The target is the Immunity protein 30 domain-containing protein from Pseudomonas.

Target sequence: MDQAIFEQWKIQLELLDRYENQADCQMFLAMVEAVTHCLSDDVIDVLLGTFGNAHDHGVQESVMRVLDQAPPQRYAARLAAGFEALMEASSEREWPLILLGRLFNSNDDSGAAALLEQVAKGDVLHAFLRSDGFLEEYPQAEVLLPRYGL

Starting binder sequence: GGEEEEEERERRREEEEEEMLQLVLVFMIEIQIFISDEDEDGDDKRDELFERLLELIDKIRKDKDISEEAKEDLIKIIDRFFEIAEEIMEQQ

In silico complex, binder last:
Amino acid sequence: MDQAIFEQWKIQLELLDRYENQADCQMFLAMVEAVTHCLSDDVIDVLLGTFGNAHDHGVQESVMRVLDQAPPQRYAARLAAGFEALMEASSEREWPLILLGRLFNSNDDSGAAALLEQVAKGDVLHAFLRSDGFLEEYPQAEVLLPRYGL
Amino acid sequence: GGEEEEEERERRREEEEEEMLQLVLVFMIEIQIFISDEDEDGDDKRDELFERLLELIDKIRKDKDISEEAKEDLIKIIDRFFEIAEEIMEQQ
């Protein structure tokens, strides 16, 4: 995607009052859905940056559906890279758990593996993956983490 | 080989889908900028944007490289976006 077009898309997306204005919400969703076929690293970063503490009225579920169209390895890499910021931006919501769950709730381990290959020992993501809350939701992580030295 | 030819077709399709998406995004961005500028008497501009919508839909439909799924997705998105914009303009 051309850098100037990407920057304008990001600017216009961020100007929309998606949670409190119904027309803005509909335009936000259309602009998010438009990038479904071009989920570059930068686009994924913008979409992950939309998760925060505000009451979302189901809007963020639609953002997650678009993110689900990204190659799992790319999604995992961007999620890992931005995880500390996500934790800070969504300290009162369960978005970190939910967004990790998109990789850990499949019938095979390929999504989880893609993430675990990105984890740096001792960082915020590593601590989160070892937390009681995460392991209660995704117990297969207790078996998988040691395979990656985590 | 056949694998290399399929990879090249897939690469070309992805490039064309990205190019078409950029046209769609430019159109959506222009609409959003237009409706956020509350200067009235935009009937001529609205008619211009409608003509451009129809031209963009025709261009998407005639494209030979992108998938039918991508065509349907892009057309639905710009059609819906323009409808939302028209409703906003009518309330102004």
């Amino acid at each position: 995607m051309d850098q100037a077009i990407f920057e304008q898309w990001k600017i216009q997306l961020e100007l929309l009052d998606r949670y409190e204005n119904q027309a803005d919400c509909q335009m936000f969703l259309a602009m998010v859905e438009a990038v479904t076929h071009c989920l570059s690293d930068d686009v994924i970063d913008v979409l992950l940056g939309t998760f925060g503490n505000a009451h979302d009225h189901g809007v963020q579920e639609s953002v997650m559906r678009v993110l689900d169209q990204a190659p799992p390895q790319r999604y995992a890499a961007r999620l890992a890279a931005g995880f500390e910021a996500l934790m800070e931006a969504s300290s009162e919501r369960e978005w970190p758990l939910i967004l990790l769950g998109r990789l850990f709730n499949s019938n095979d381990d390929s999504g989880a593996a893609a993430l675990l290959e990105q984890v740096a020992k001792g960082d915020v993501l590593h601590a989160f993956l070892r937390s009681d809350g995460f392991l209660e939701e995704y117990p297969q992580a207790e078996v998988l983490l040691p395979r990656y030295g985590l | 080989g056949g694998e290399e030819e399929e990879e090249e077709r897939e690469r070309r399709r992805e490039e064309e889908e990205e190019e078409m998406l950029q046209l769609v995004l430019v159109f959506m961005i222009e609409i959003q900028i237009f409706i956020s500028d509350e200067d009235e008497d935009g009937d001529d501009k609205r008619d211009e944007l409608f003509e451009r919508l129809l031209e963009l839909i025709d261009k998407i439909r005639k494209d030979k490289d992108i998938s039918e799924e991508a065509k349907e997705d892009l057309i639905k998105i710009i059609d819906r976006f323009f409808e939302i914009a028209e409703e906003i303009m009518e309330q102004q």

Every structure and outcome here was computed, and none was measured.

The first step put arginine in place of Glu17 and leucine in place of Gln22 in the starting binder, the initial parent, and produced a large loss in predicted binding. Both positions lay on helix 1: Glu17 had grazed target His37, while Gln22 had rested against target Met1 and Ile5 and hydrogen-bonded to the backbone of Asp2. Leucine's side chain cannot make that bond, a possible cause, but the variant could not be placed reliably on the target.

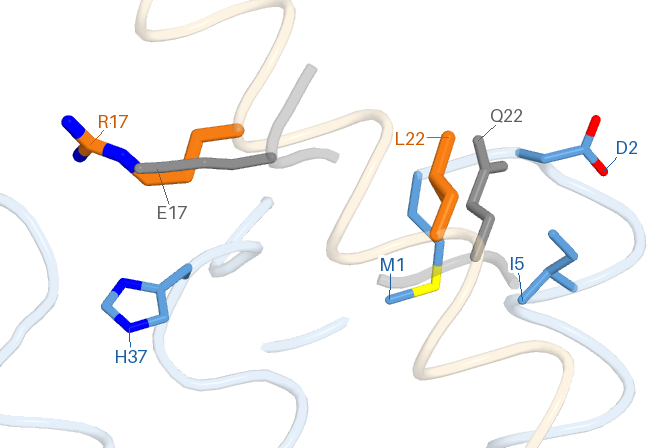
Leucine for Gln22 and arginine for Glu17 near target Met1, Asp2, Ile5 and His37, with old side chains gray, new ones orange and target residues blue. Here and below, any dashes link polar atoms that lie close in one sampled model; a bond that most other predictions lack is treated as absent in the text.

Predicted affinity following aspartate in place of Gln32 and glutamate in place of Ile88 turned out far lower. On helix 1, Gln32 had hydrogen-bonded to target Gln12 and lain against Leu16 and Met27; on helix 3, Ile88 had touched target Ala23. The binder shifted to a different pose, with Asp32 only brushing target Met1 and Glu88 making no lasting contact. Negative charge probably suited these partly nonpolar surroundings poorly.

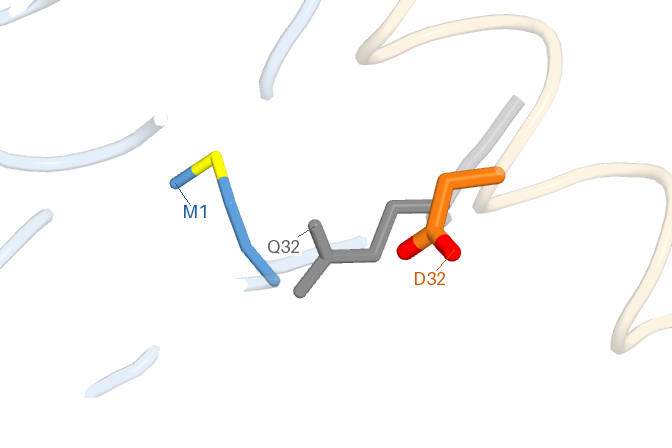
Aspartate for Gln32 near target Met1, with the old binder laid onto the new pose.

The computed effect of serine in place of Asp73 and methionine in place of Phe81, both on helix 3, was a steep reduction in binding. Asp73 had hydrogen-bonded to target His37, and Phe81 had covered target Met27, Ala30 and Met31. No dependable pose emerged. Serine may have been too short, or flexible methionine a poor substitute for a rigid ring.

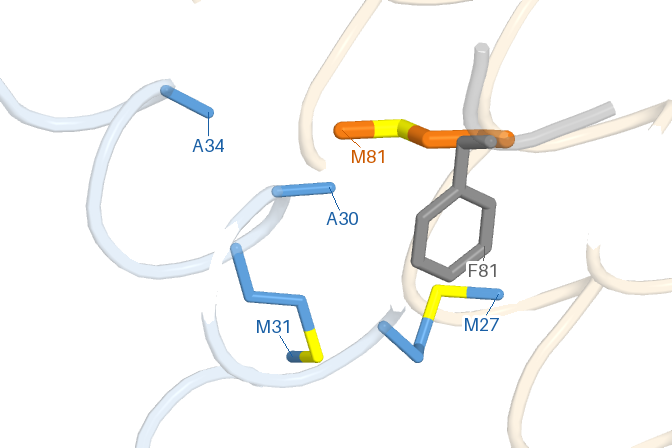
Methionine for Phe81 beside target Met27, Ala30, Met31 and Ala34.

With tryptophan in place of Phe81 and leucine in place of Ile84, the design was predicted to be an inferior binder. Trp81 kept phenylalanine's partners. Leu84 still met target Gln26 and Met27 but lost Ala23, and binder Ile77 lost target Ala30. Both edits preserved hydrophobicity, so shape seemed to matter along this face of helix 3.

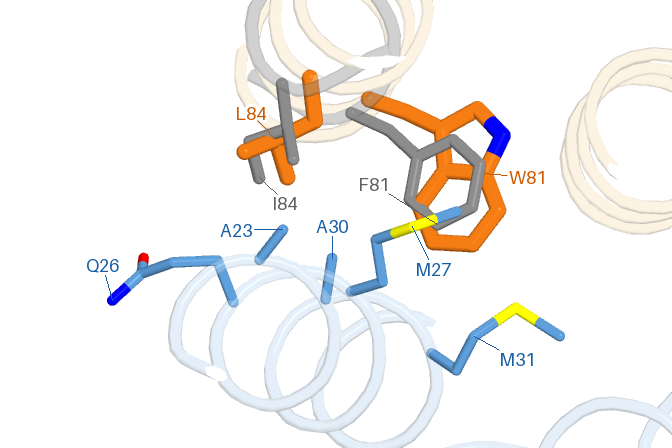
Tryptophan for Phe81 and leucine for Ile84 with target Ala23, Gln26, Met27, Ala30 and Met31.

Introduced into the parent, serine in place of Ile29 and valine in place of Arg80 produced a large loss in modelled binding. Ile29, on helix 1, had nestled against target Gln8, Trp9 and Gln12. Arg80, on helix 3, had touched target Ala30 and formed a salt bridge with Glu33. The pose became uncertain, plausibly because the edits removed both hydrophobic bulk and a charge pair.

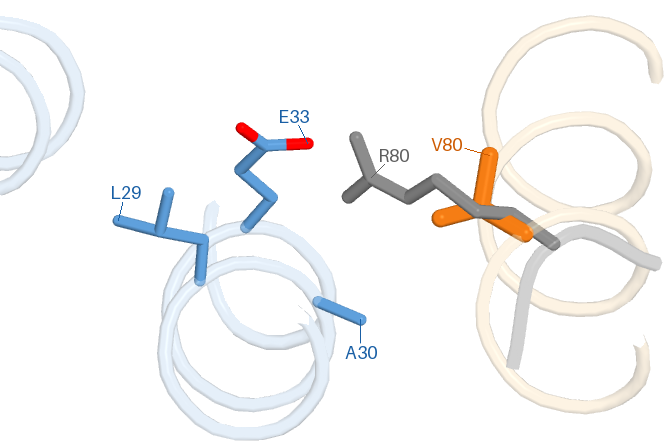
Valine for Arg80 near target Leu29, Ala30 and Glu33, with the variant laid onto the parent's pose.

Expected affinity following valine in place of Leu25 and methionine in place of Phe81 turned out much lower, again without a trustworthy pose. Leu25 had reached from helix 1 to target Met1, Ile5 and Val35, a span that shorter valine might not cover. Methionine at 81 had now appeared in two large losses, which cast suspicion on it without isolating it.

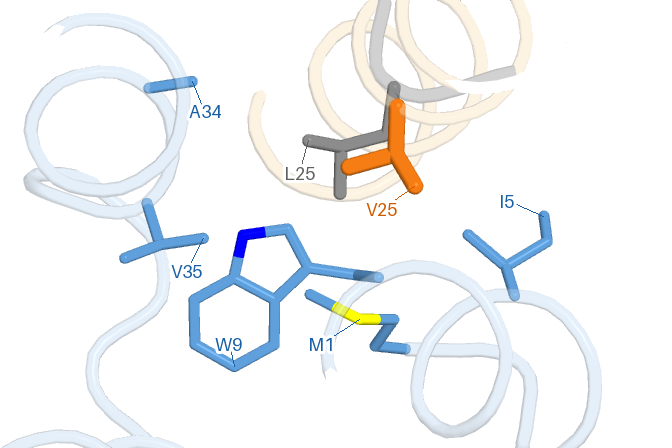
Valine for Leu25 near target Met1, Ile5, Trp9, Ala34 and Val35, with the variant laid onto the parent's pose.

The predicted effect of glutamate in place of Gln22 and phenylalanine in place of Asp73 was an improvement in binding. Glu22 kept the hydrogen bond to the backbone of target Asp2 and the contact with Ile5, though it let go of Met1. Phe73 exchanged the hydrogen bond to target His37 for packing against Glu33, Ala34 and His37. That broader coverage may have outweighed the contacts lost elsewhere, binder Glu18 with target Cys38 and binder Ile77 with target Ala30. This variant became the parent.

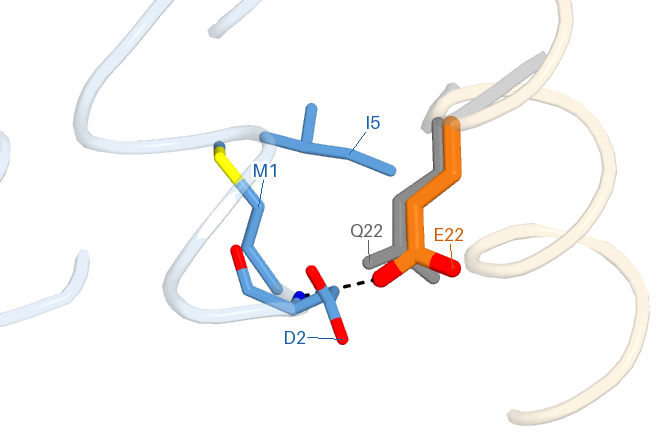
Glutamate for Gln22 beside target Met1, Asp2 and Ile5.

With leucine in place of Gln32 and arginine in place of Ile88, the design was modelled as a superior binder. Leu32 gave up the hydrogen bonds to target Gln12 but still lay against Gln12, Leu16 and Met27, and added Met31. Arg88 kept target Ala23, reached Met27 and formed a salt bridge with Asp24. A nonpolar side chain among methionines and a positive charge beside an aspartate both made chemical sense, although their shares of the gain were unknown. Both edits joined the parent.

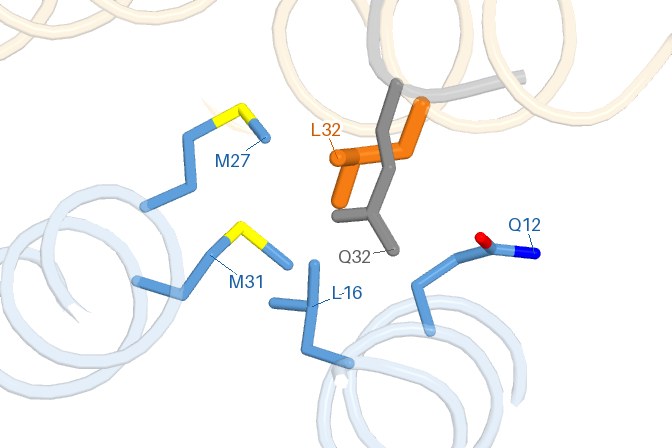
Leucine for Gln32 among target Gln12, Leu16, Met27 and Met31.

Histidine in place of Glu22 and glycine in place of Ile29 produced a severe loss in predicted binding against this new parent, leaving no reliable pose. Histidine may have been unable to reproduce the bond to the backbone of target Asp2. Glycine removed the side chain that had met target Gln8, Trp9 and Gln12, and it also tends to destabilize helices.

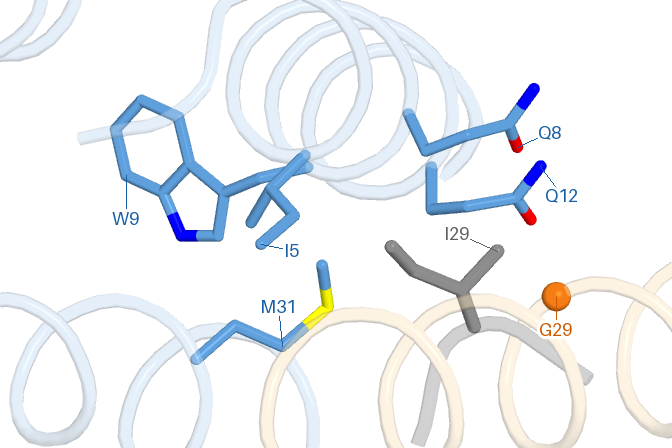
Glycine for Ile29 opposite target Ile5, Gln8, Trp9, Gln12 and Met31.

Computed affinity following arginine in place of Glu17 and glycine in place of Ile84 turned out lower. Glu17 had held no steady contact in this parent, and Arg17 merely skimmed target His37. Gly84 scarcely reached target Ala23, Gln26 and Met27, where isoleucine had packed, making lost bulk the likelier cause. Contacts shifted elsewhere too: binder Leu25 gained target Ala34 while Phe73 lost it, and binder Glu18 lost its hydrogen bond to the backbone of target Met1.

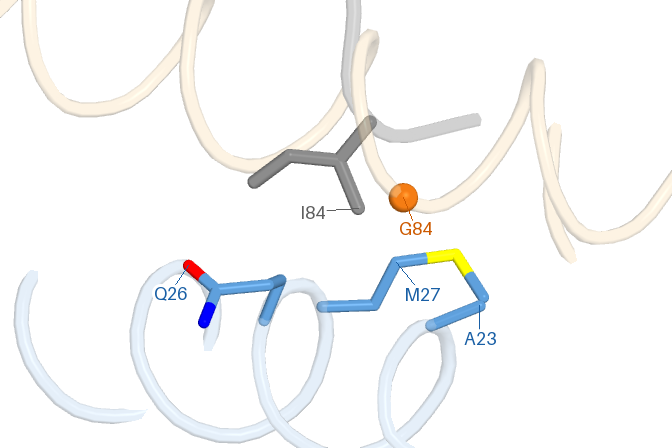
Glycine for Ile84 opposite target Ala23, Gln26 and Met27.

The expected effect on binding of lysine in place of Arg61 and leucine in place of Glu87 was about neutral. Neither position, on helices 2 and 3 respectively, engaged the target steadily before or after, and the parent was kept.

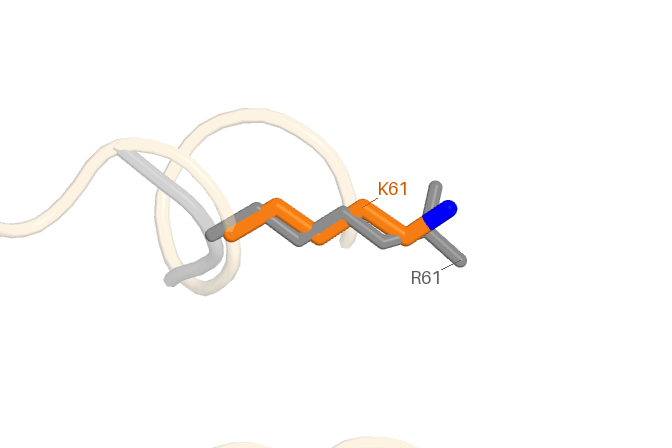
Lysine for Arg61, with no target residue close enough to be drawn.

With serine in place of Glu16 and asparagine in place of Lys62, the design was predicted to be a roughly equivalent binder. These positions, on helices 1 and 2, likewise stayed out of the interface, which probably explained their tolerance. The parent stood.

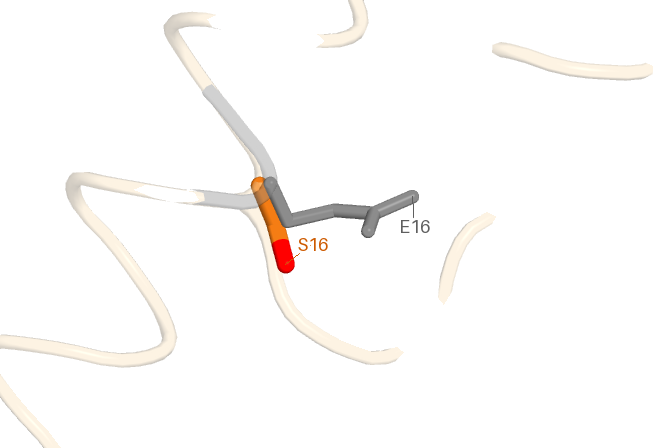
Serine for Glu16, with no target residue near enough to be shown.

Introduced into the parent, phenylalanine in place of Leu21 and histidine in place of Ile33, both on helix 1, produced a loss in modelled binding. Phe21 kept target Ala34 but traded Cys38 for His37, while binder Phe73 lost both Ala34 and His37, suggesting that the rings competed for one patch. His33 hydrogen-bonded to target Gln8 and Gln12, which isoleucine had only brushed, yet the new bonds did not carry the pair.

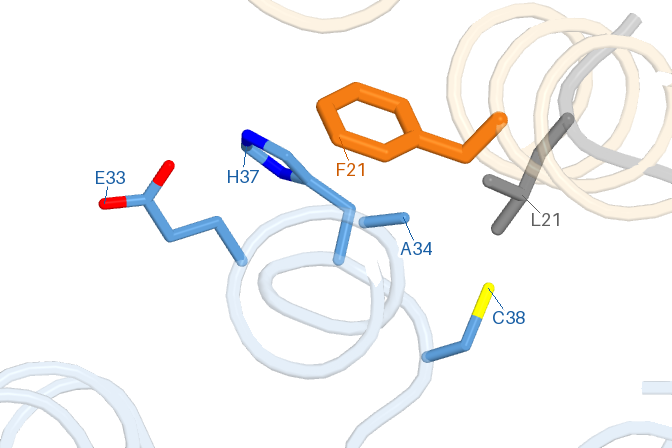
Phenylalanine for Leu21 beside target Glu33, Ala34, His37 and Cys38.

Predicted affinity following tyrosine in place of Arg80 and glutamine in place of Arg88 turned out essentially unchanged, and the parent was retained. In that parent Arg80 hydrogen-bonded to target Gln26, whereas Tyr80 only grazed Gln26 and Ala30. Gln88 kept target Ala23 but lost Met27 and the salt bridge to Asp24. The contacts did not explain why so little changed, but neither arginine appeared essential.

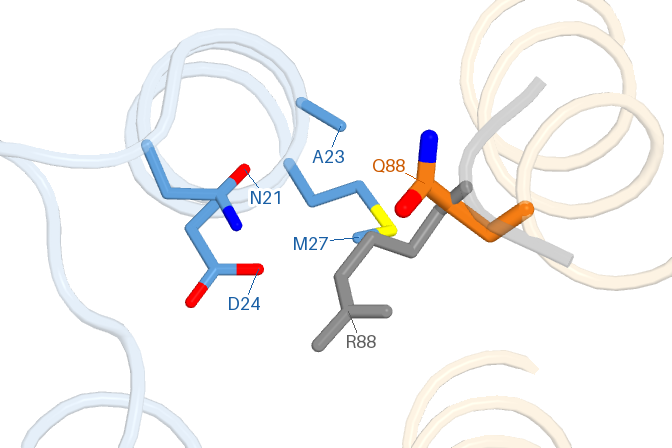
Glutamine for Arg88 near target Asn21, Ala23, Asp24 and Met27.

The computed effect of aspartate in place of Glu22 and lysine in place of Phe81 was a sharp reduction in binding, with no credible pose. Aspartate kept the charge but may have fallen short of the backbone of target Asp2. Lysine brought a charge to where the ring had covered target Met27 and Met31, and burying it there would probably be costly.

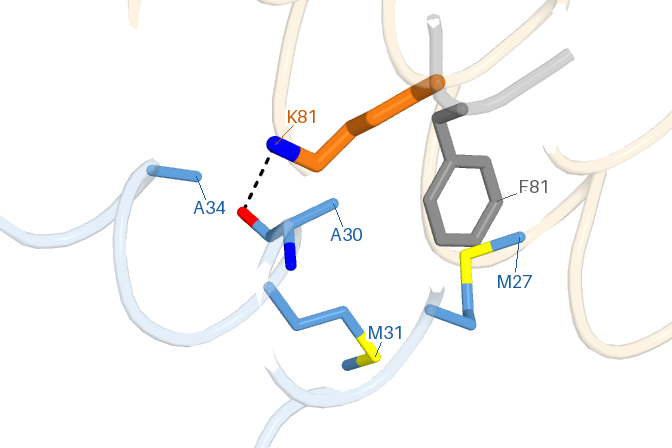
Lysine for Phe81 facing target Met27, Ala30, Met31 and Ala34.

With alanine in place of Met28 and valine in place of Ile33, the design was predicted to be a far inferior binder. Met28 had extended from helix 1 to target Ala30 and Met31, and neither smaller replacement held any contact. Binder Ile29, Leu32 and Ile35 also lost target Trp9, Leu16 and Met27, respectively, although binder Lys76 gained a salt bridge to target Glu33. Since Ile33 had hardly touched the target, removing the methionine seemed the likelier cause.

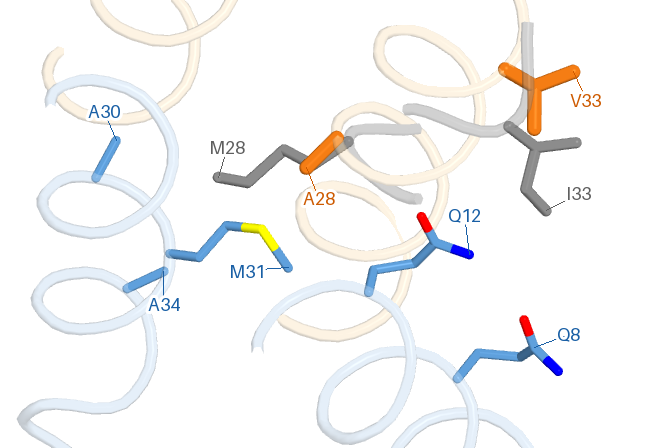
Alanine for Met28 and valine for Ile33 near target Gln8, Gln12, Ala30, Met31 and Ala34.

Aspartate in place of Ile33 and glutamine in place of Phe73 produced a loss in expected binding. Asp33 just brushed target Gln12. Gln73 hydrogen-bonded to target His37, as the original aspartate had, but surrendered the ring's packing against Glu33, Ala34 and His37. Binder Ile29 and Leu32 again lost target Trp9 and Leu16, despite some gains earlier along helix 1. The result was consistent with a preference for a ring at 73, though Asp33 could have contributed.

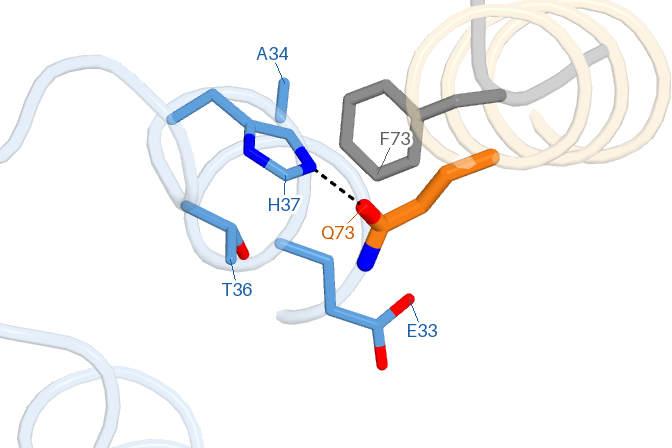
Glutamine for Phe73 beside target Glu33, Ala34, Thr36 and His37.

The best design was therefore the parent carrying Glu22, Leu32, Phe73 and Arg88. It had a confidently modelled interface and was predicted to bind far better than the start.

Final binder sequence: GGEEEEEERERRREEEEEEMLELVLVFMIEILIFISDEDEDGDDKRDELFERLLELIDKIRKDKDISEEAKEFLIKIIDRFFEIAEERMEQQ

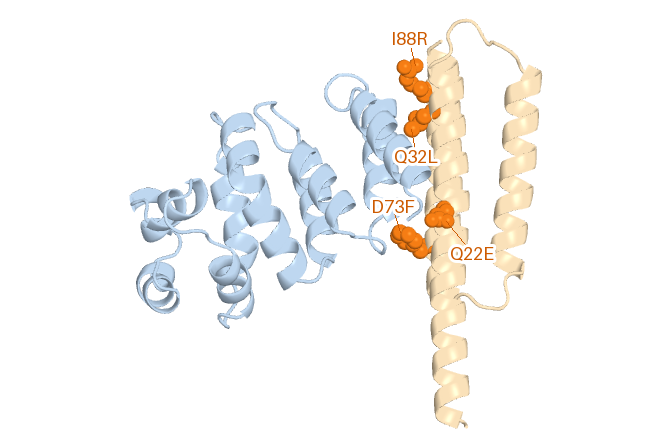
The whole final complex, with the target pale blue, the binder pale orange and side chains that differ from the start as orange spheres.

Taken together, the predictions favored hydrophobic side chains from binder helices 1 and 3 covering the target helix that bears Met27, Ala30, Met31 and Ala34. Binder Met28, Leu32, Phe81 and Ile84 formed this core. Beside it, binder Leu25 and Ile29 met the target's first helix at Ile5 and Trp9, while Leu21 and Phe73 shared the area around target Ala34. At the edges, the favored design had glutamate at 22 reaching the backbone of target Asp2, and an apparently replaceable arginine at 88 near target Asp24. Binder positions 16, 61, 62 and 87 tolerated the changes tried. Because edits came in pairs, individual preferences remained inferences, but the predictions argued against shrinking the core side chains, placing charge at 32 or 81, exchanging Phe81 even for methionine or tryptophan, and crowding Phe73 with another ring at 21.